The binder covered a largely hydrophobic surface of the ribosomal silencing factor RsfS from Ichthyocystis, where strands and loops, edged with acidic residues, met helices rich in aromatic side chains.

Target sequence: MDDLLHQLIINTLETHKAQDVVFLDTSSFSTIFDSMIVASVGNPRHVQALGRYLVEALRKDKYQIVGVEGEGDGNWILIDAGVTIIHIMLTEVREYYAIEELWNKSPGSSRK

Starting antibody Fv: VH: EVQLQESGAELMKPGASVKISCKATGYTFTDYQMEWIKQRPGHSLEWIGEIDPKKGYTYYNEKVKGKVTFTADASSNTAYMQLSSLTSEDSAVYYCARNKLGDTYWGQGTTLTVSS VL: DIELTQSPATLSVTPGDSVSLSCRASQSVVYLLHWYQQKSHESPRLLIKYIDELASGIPSRFSGSGSGTDFTLSINSVETEDFGVYFCQQSIPLRRTFGGGTKLDIK

This is the structural model for those sequences.
Amino acid sequence: MDDLLHQLIINTLETHKAQDVVFLDTSSFSTIFDSMIVASVGNPRHVQALGRYLVEALRKDKYQIVGVEGEGDGNWILIDAGVTIIHIMLTEVREYYAIEELWNKSPGSSRK
Amino acid sequence: EVQLQESGAELMKPGASVKISCKATGYTFTDYQMEWIKQRPGHSLEWIGEIDPKKGYTYYNEKVKGKVTFTADASSNTAYMQLSSLTSEDSAVYYCARNKLGDTYWGQGTTLTVSS
Amino acid sequence: DIELTQSPATLSVTPGDSVSLSCRASQSVVYLLHWYQQKSHESPRLLIKYIDELASGIPSRFSGSGSGTDFTLSINSVETEDFGVYFCQQSIPLRRTFGGGTKLDIK
């Protein structure tokens, strides 16, 4: 678990007004990644901006970015930071897919 | 029981248009997006796009923009895919599908044949 | 678009053999990689979702593994009902693509 990486991601998301930021500890369920962070915002332009801010913050602190997907649509951006996966979603898209229910086996949930 | 029933096989001439239907039963139609998938004989599956029948939002594969139009009629629980300016490259089986987080249902497929 | 390359194109086996089918992505699909089976004249059927989670009703002889760009579907002790074509599919947000398929034939 990389607490500094998680704190950077969560702080960046909250500083830029992401809603309902949730941390999921997936290390006991997944062989692929250790953690997942899910956040939502209210409009597509804000989704895109938040993705840009997070990529910039990760690069500034020299964290690996394996991939970024979905930035052109403004509905759902996925950022692969290696051991941590970040989902930035429109609120209604997040409610529809409820993707955190696939991985939310507590106790890793940490946010409003 | 969730079921997706597609319209029957179509034989069309080049340049024509066709509208394929997908009638949904066994669930609340407007709560789920509907996907469309193309499969040419002997080829892989090709995702065409999807429609949100509640809001009418559509997303199309870039390769089919201008060829395909999705619509949905909530009163009849039916999704539609219209293909225009048909060519032989449009000859395929077309599936509608409801896929959400591994909860998947597929129509039986509609065979479209475009010949001169 | 993310290209998915499956190999081999055809795999001929005897029932009881164990096999592995490969899927490689042109860029990371993270964990959004799924496997489908299609038998002749049938609609595709979901086998494995999210790399390694068996779909409902799928026998435990099927398994998935991999990460990022390299993925494997394994069938332990192939049964006669398993012959058909297998497709990998990626579901990176709002854009889906399928691999070209691997045909599993009886030897």

Antibody residues carry HC (heavy chain) or LC (light chain) and are numbered sequentially along each chain; unprefixed residues belong to the target. All structures and binding effects were computed, and none was tested by experiment. Each candidate was compared with the reference, the best design up to that point.

## Candidate 1

LC Y31K was predicted to be deleterious. This CDR-L1 tyrosine had nestled among F33, M36, H87 and W103 and hydrogen-bonded to H87. The lysine variant could not be placed reliably, plausibly because a flexible, charged chain suited that aromatic pocket poorly. The starting design remained the reference.

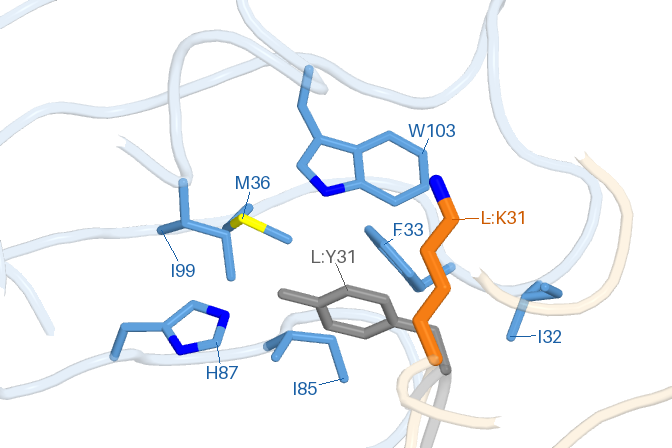
LC Y31K overlaid on the earlier pose near F33, M36, H87 and W103, with the old side chain gray, the new one orange and target residues blue. Throughout, dashed lines are the polar contacts of just the one model drawn; the text counts only contacts that most of the models share.

## Candidate 2

With HC Q33Y and HC Y59R, the modelled interaction got stronger. In CDR-H1, the new tyrosine kept its backbone hydrogen bond to Y96 and extended its packing from Y96 to Y97. In CDR-H2, a tyrosine that had grazed N75 became an arginine salt-bridged to D73. Either gain could have outweighed the loss of contact between LC P93 and L78. Both substitutions entered the reference.

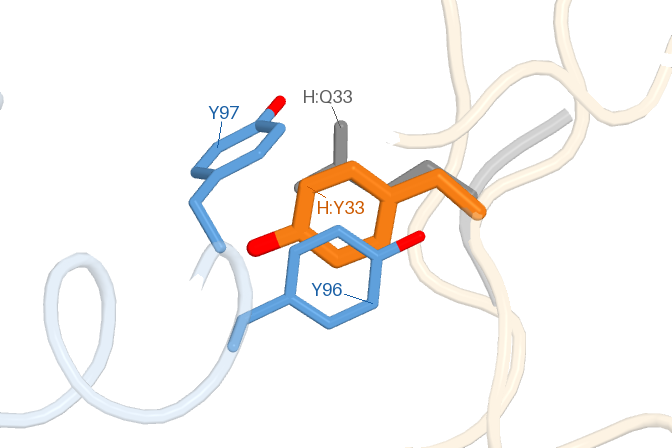
HC Q33Y beside Y96 and Y97.

## Candidate 3

HC D31N with LC L94E was predicted to be neutral. HC residue 31 only brushed Y96 in either form. The CDR-L3 leucine had rested on D73; glutamate added G70, G72 and a hydrogen bond to the D73 backbone. It also brought like charges together, perhaps cancelling the gain. Neither substitution was kept.

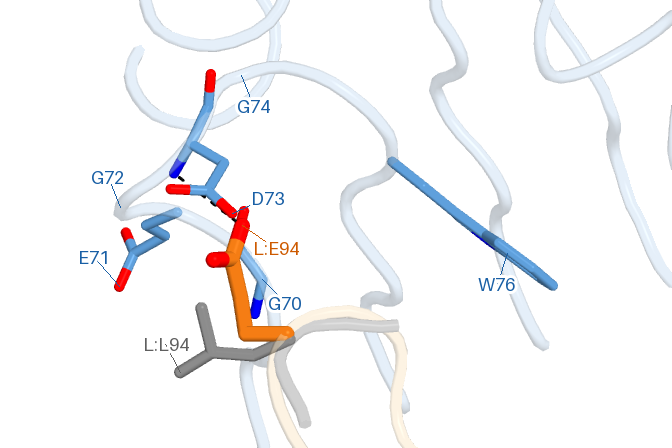
LC L94E beside G70, G72 and D73.

## Candidate 4

LC Y31K, now on the updated reference, was again expected to hurt. The binder shifted, and of the tyrosine's pocket partners lysine reached only W103. Nearby, LC S28 lost its hydrogen bond to D80, and LC V30 left L78 and D80. The ring therefore seemed to anchor the surrounding loop, and it stayed.

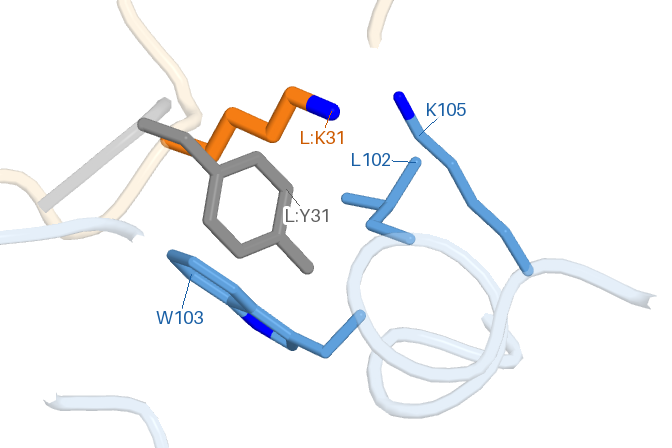
LC Y31K near L102 and W103, with the old binder overlaid on the new pose.

## Candidate 5

LC D52R left the modelled interaction essentially unchanged. The CDR-L2 aspartate had lain just within reach of R111, whereas arginine hydrogen-bonded to the backbone of F29. This peripheral site apparently tolerated either charge, and the reference was retained.

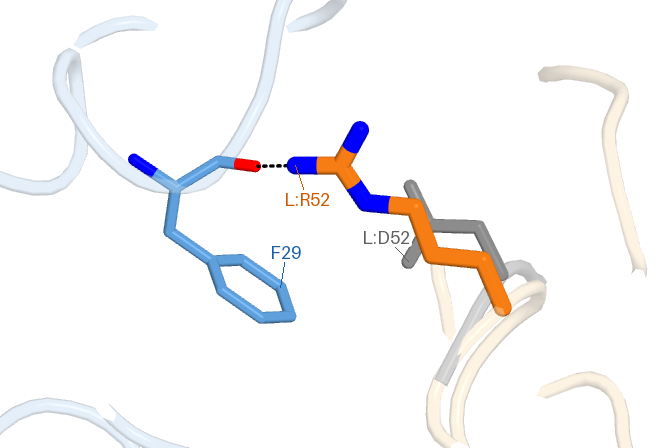
LC D52R beside F29.

## Candidate 6

LC V30P was predicted to be beneficial. Proline lay against L78, D80 and I85 just as valine had, so its own contacts did not explain the gain. Its ring may have steadied CDR-L1. Elsewhere, LC L94 gained packing on W76 and Y97, while LC Q27 lost its hydrogen bond to E69. The proline was carried forward.

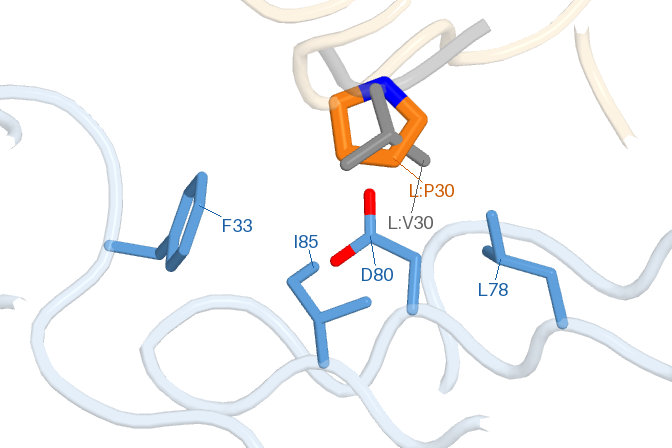
LC V30P against F33, L78, D80 and I85.

## Candidate 7

HC Y33M and LC I92K together were expected to hurt badly. The tyrosine had engaged Y96 and Y97, and the CDR-L3 isoleucine had leaned on E69. Although lysine might seem a natural partner for that glutamate, no dependable binding arrangement emerged. Neither substitution could be singled out, and both were dropped.

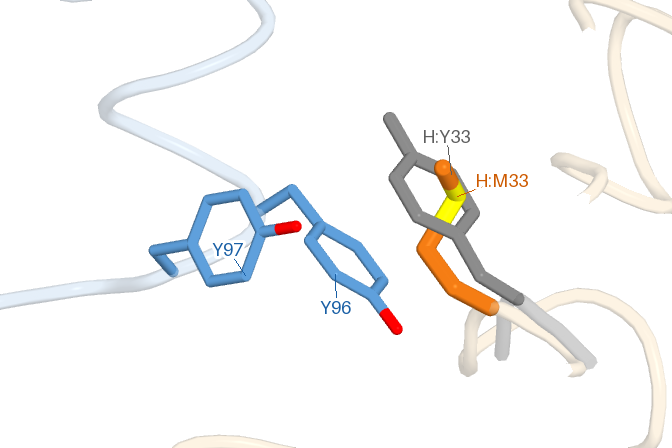
HC Y33M with Y96 and Y97.

## Candidate 8

For HC Y32G with HC L101F, the prediction was strongly deleterious. The CDR-H1 tyrosine had only skimmed Y96, while the CDR-H3 leucine had fitted against Y97 and I99. The variant's position on the target was uncertain. Glycine could have loosened one loop, or phenylalanine crowded the other. The reference stood.

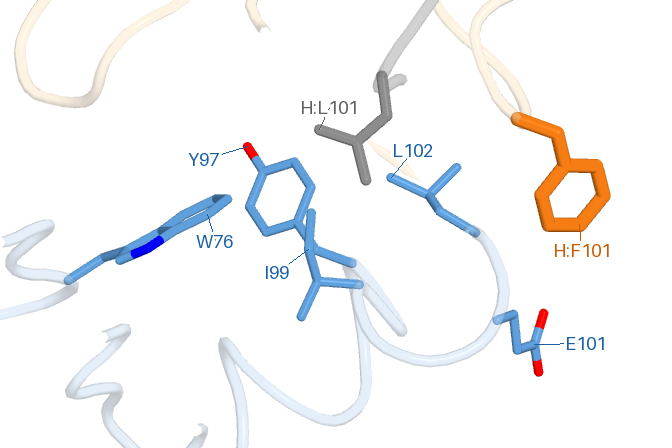
HC L101F overlaid on the earlier pose near Y97, I99 and L102.

## Candidate 9

The modelled interaction got weaker with HC Y33F and HC L101T. Phenylalanine preserved the tyrosine's contacts with Y96 and Y97. Threonine, shorter and more polar than leucine, lost I99 and hardly reached Y97. That lost packing was the likelier cause, though neither substitution was tested alone. The pair was set aside.

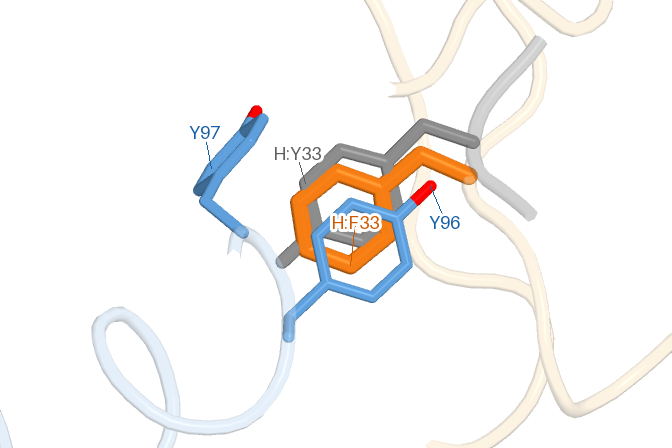
HC Y33F beside Y96 and Y97.

## Candidate 10

LC Q27L was expected to help. Both side chains made only glancing contact with E69, offering no local explanation. Farther away, LC Y50 gained packing and a hydrogen bond to the backbone at K112, the target's last residue, though the link to the substitution was unclear. This candidate became the reference.

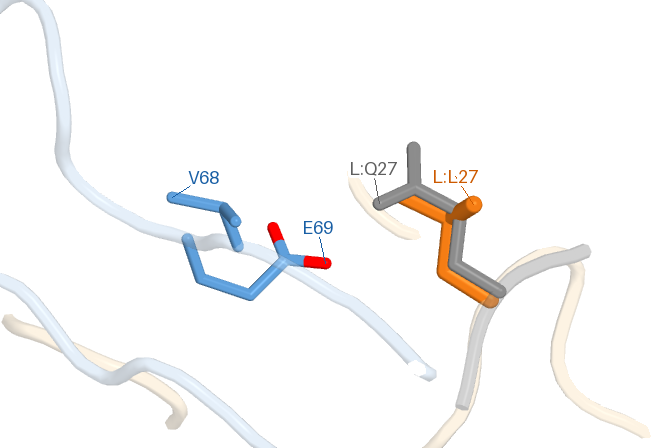
LC Q27L near V68 and E69.

## Candidate 11

HC Y32G alone was predicted to be strongly deleterious. Despite the tyrosine's marginal contact with Y96, its removal left no trustworthy pose. It may have supported CDR-H1 and thereby positioned HC Y33. This substitution could have sufficed to explain candidate 8, and it was discarded.

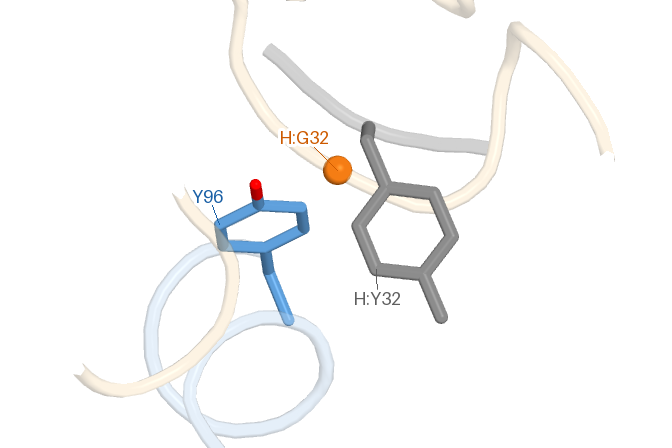
HC Y32G overlaid on the earlier pose near Y96.

## Candidate 12

LC Y31R plus LC Y50L made the modelled interaction much weaker. As the binder moved, arginine touched F29 and W103 but gave up F33, M36 and H87. The CDR-L2 leucine kept L102 but lost the tyrosine's contacts with R111 and K112. The vacated pocket echoed LC Y31K, although both substitutions may have contributed. Neither was adopted.

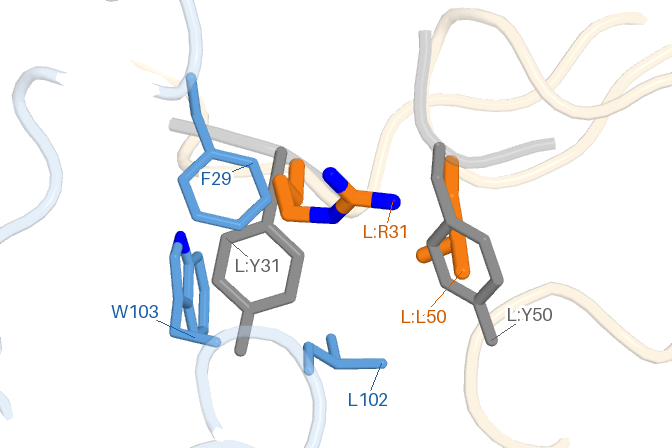
LC Y31R and LC Y50L near F29, L102 and W103, with the old binder overlaid on the new pose.

## Candidate 13

LC P30Y was expected to hurt considerably. Tyrosine retained proline's partners, L78, D80 and I85, and added a hydrogen bond to D80. However, the binder shifted, separating LC S28 from D80, LC I2 from E69 and HC K100 from Y97. The larger ring probably did not fit the original arrangement, so proline stayed.

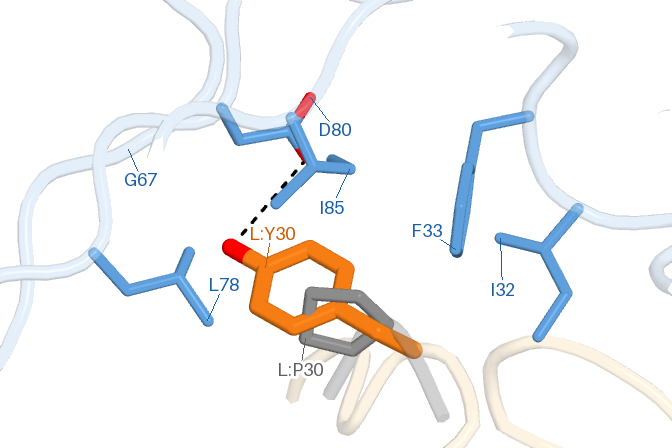
LC P30Y against L78, D80 and I85.

## Candidate 14

A large deleterious effect was predicted for HC L101Y. Leucine had packed against Y97; tyrosine also reached A98 and hydrogen-bonded to the Y96 backbone. Yet HC K100 lost its packing on Y97, and LC Y50 lost K112. The extra bulk may have disturbed the neighboring fit, and leucine was retained.

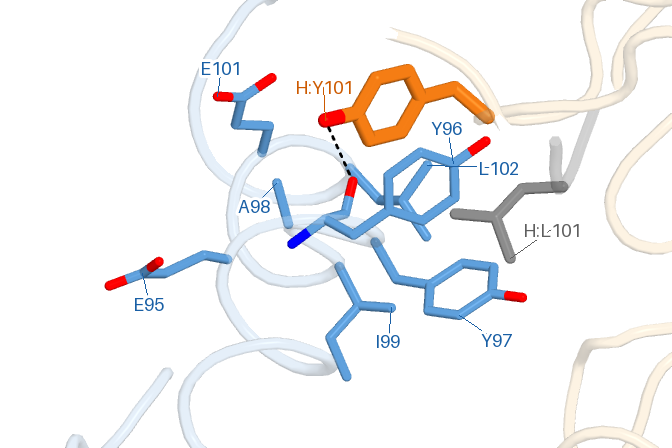
HC L101Y beside Y96, Y97 and A98.

## Candidate 15

With LC P30K and LC E53L, the modelled interaction weakened sharply. Lysine formed a salt bridge with D80 but abandoned proline's hydrophobic partners, L78 and I85, and the LC S28 hydrogen bond to D80 disappeared. In CDR-L2, glutamate had hydrogen-bonded to S110 and salt-bridged R111; leucine merely grazed L102. Either set of losses could have mattered, and the reference was unchanged.

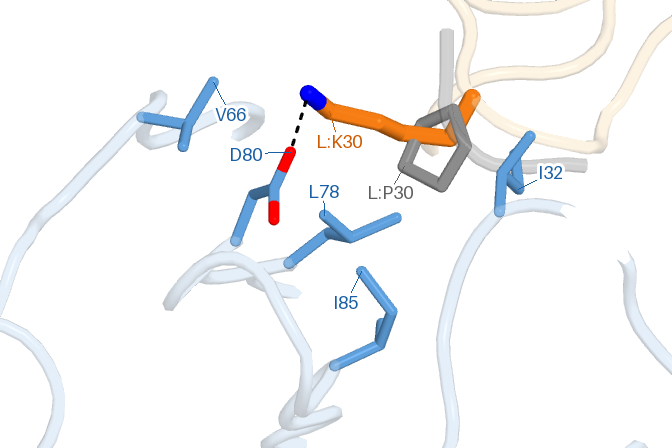
LC P30K near L78, D80 and I85.

## Candidate 16

HC K55R together with LC L27R was predicted to be beneficial. The CDR-H2 lysine had no consistent partner, and its replacement only brushed E92. The CDR-L1 arginine turned leucine's faint contact with E69 into a salt bridge. That pairing was the more plausible source of the gain, though it was not isolated. LC Y50 lost K112, but both substitutions joined the reference.

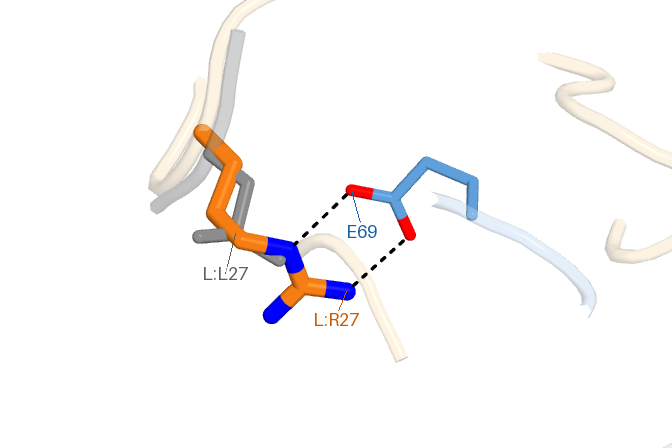
LC L27R beside E69.

## Candidate 17

LC Y50K with LC R95G was expected to hurt. Lysine still packed on L102, and CDR-L3 residue 95 had no persistent target contact in either form. Elsewhere, HC L101 gained packing, but LC P30 lost F33, LC D52 lost S30 and LC L94 lost N75. An indirect change in loop shape was possible, but the cause remained unresolved. Both substitutions were dropped.

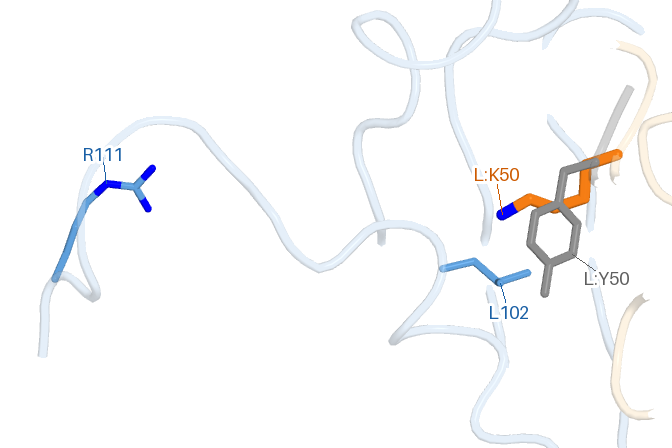
LC Y50K near L102 and R111.

## What the predictions favored

Candidate 16 was the best overall, with a confidently modelled interface and far stronger predicted binding than the start. It carried HC Q33Y, HC K55R, HC Y59R, LC Q27R and LC V30P.

Final sequence: VH: EVQLQESGAELMKPGASVKISCKATGYTFTDYYMEWIKQRPGHSLEWIGEIDPKRGYTRYNEKVKGKVTFTADASSNTAYMQLSSLTSEDSAVYYCARNKLGDTYWGQGTTLTVSS VL: DIELTQSPATLSVTPGDSVSLSCRASRSVPYLLHWYQQKSHESPRLLIKYIDELASGIPSRFSGSGSGTDFTLSINSVETEDFGVYFCQQSIPLRRTFGGGTKLDIK

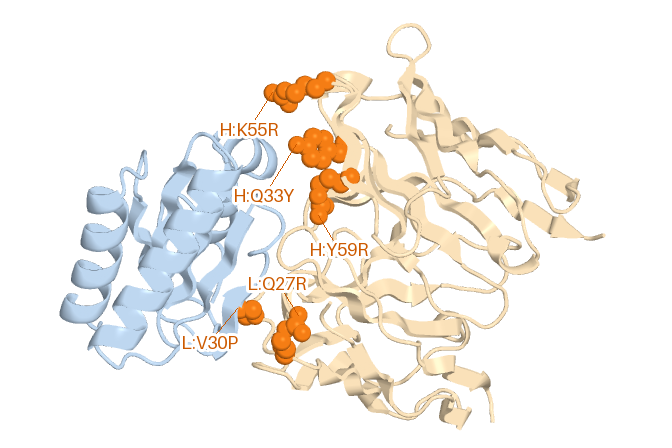
The final complex, with the target pale blue, the binder pale orange and side chains differing from the start as orange spheres.

On the light chain, the predictions favored tyrosine at LC 31, filling the pocket of F33, M36, H87 and W103. Beside it, a compact nonpolar residue at LC 30, with proline the best tried, covered L78 and I85, while LC S28 hydrogen-bonded to D80. LC I92, LC P93 and LC L94 supplied nonpolar packing around W76 and L78, and LC Y50 rested on L102.

At Y96 and Y97, the favored designs had an aromatic ring at HC 33, HC K100 bonding to the Y96 backbone, and a medium-sized hydrophobic leucine at HC 101. At the acidic edge, they paired arginines at HC 59 and LC 27 with D73 and E69, although each arrived alongside another substitution.

The predictions argued against positive charge at LC 31, bulky rings at LC 30 or HC 101, and glycine in place of HC Y32, despite its slight contact. An added hydrogen bond or salt bridge was not expected to help when it came at the cost of the surrounding fit.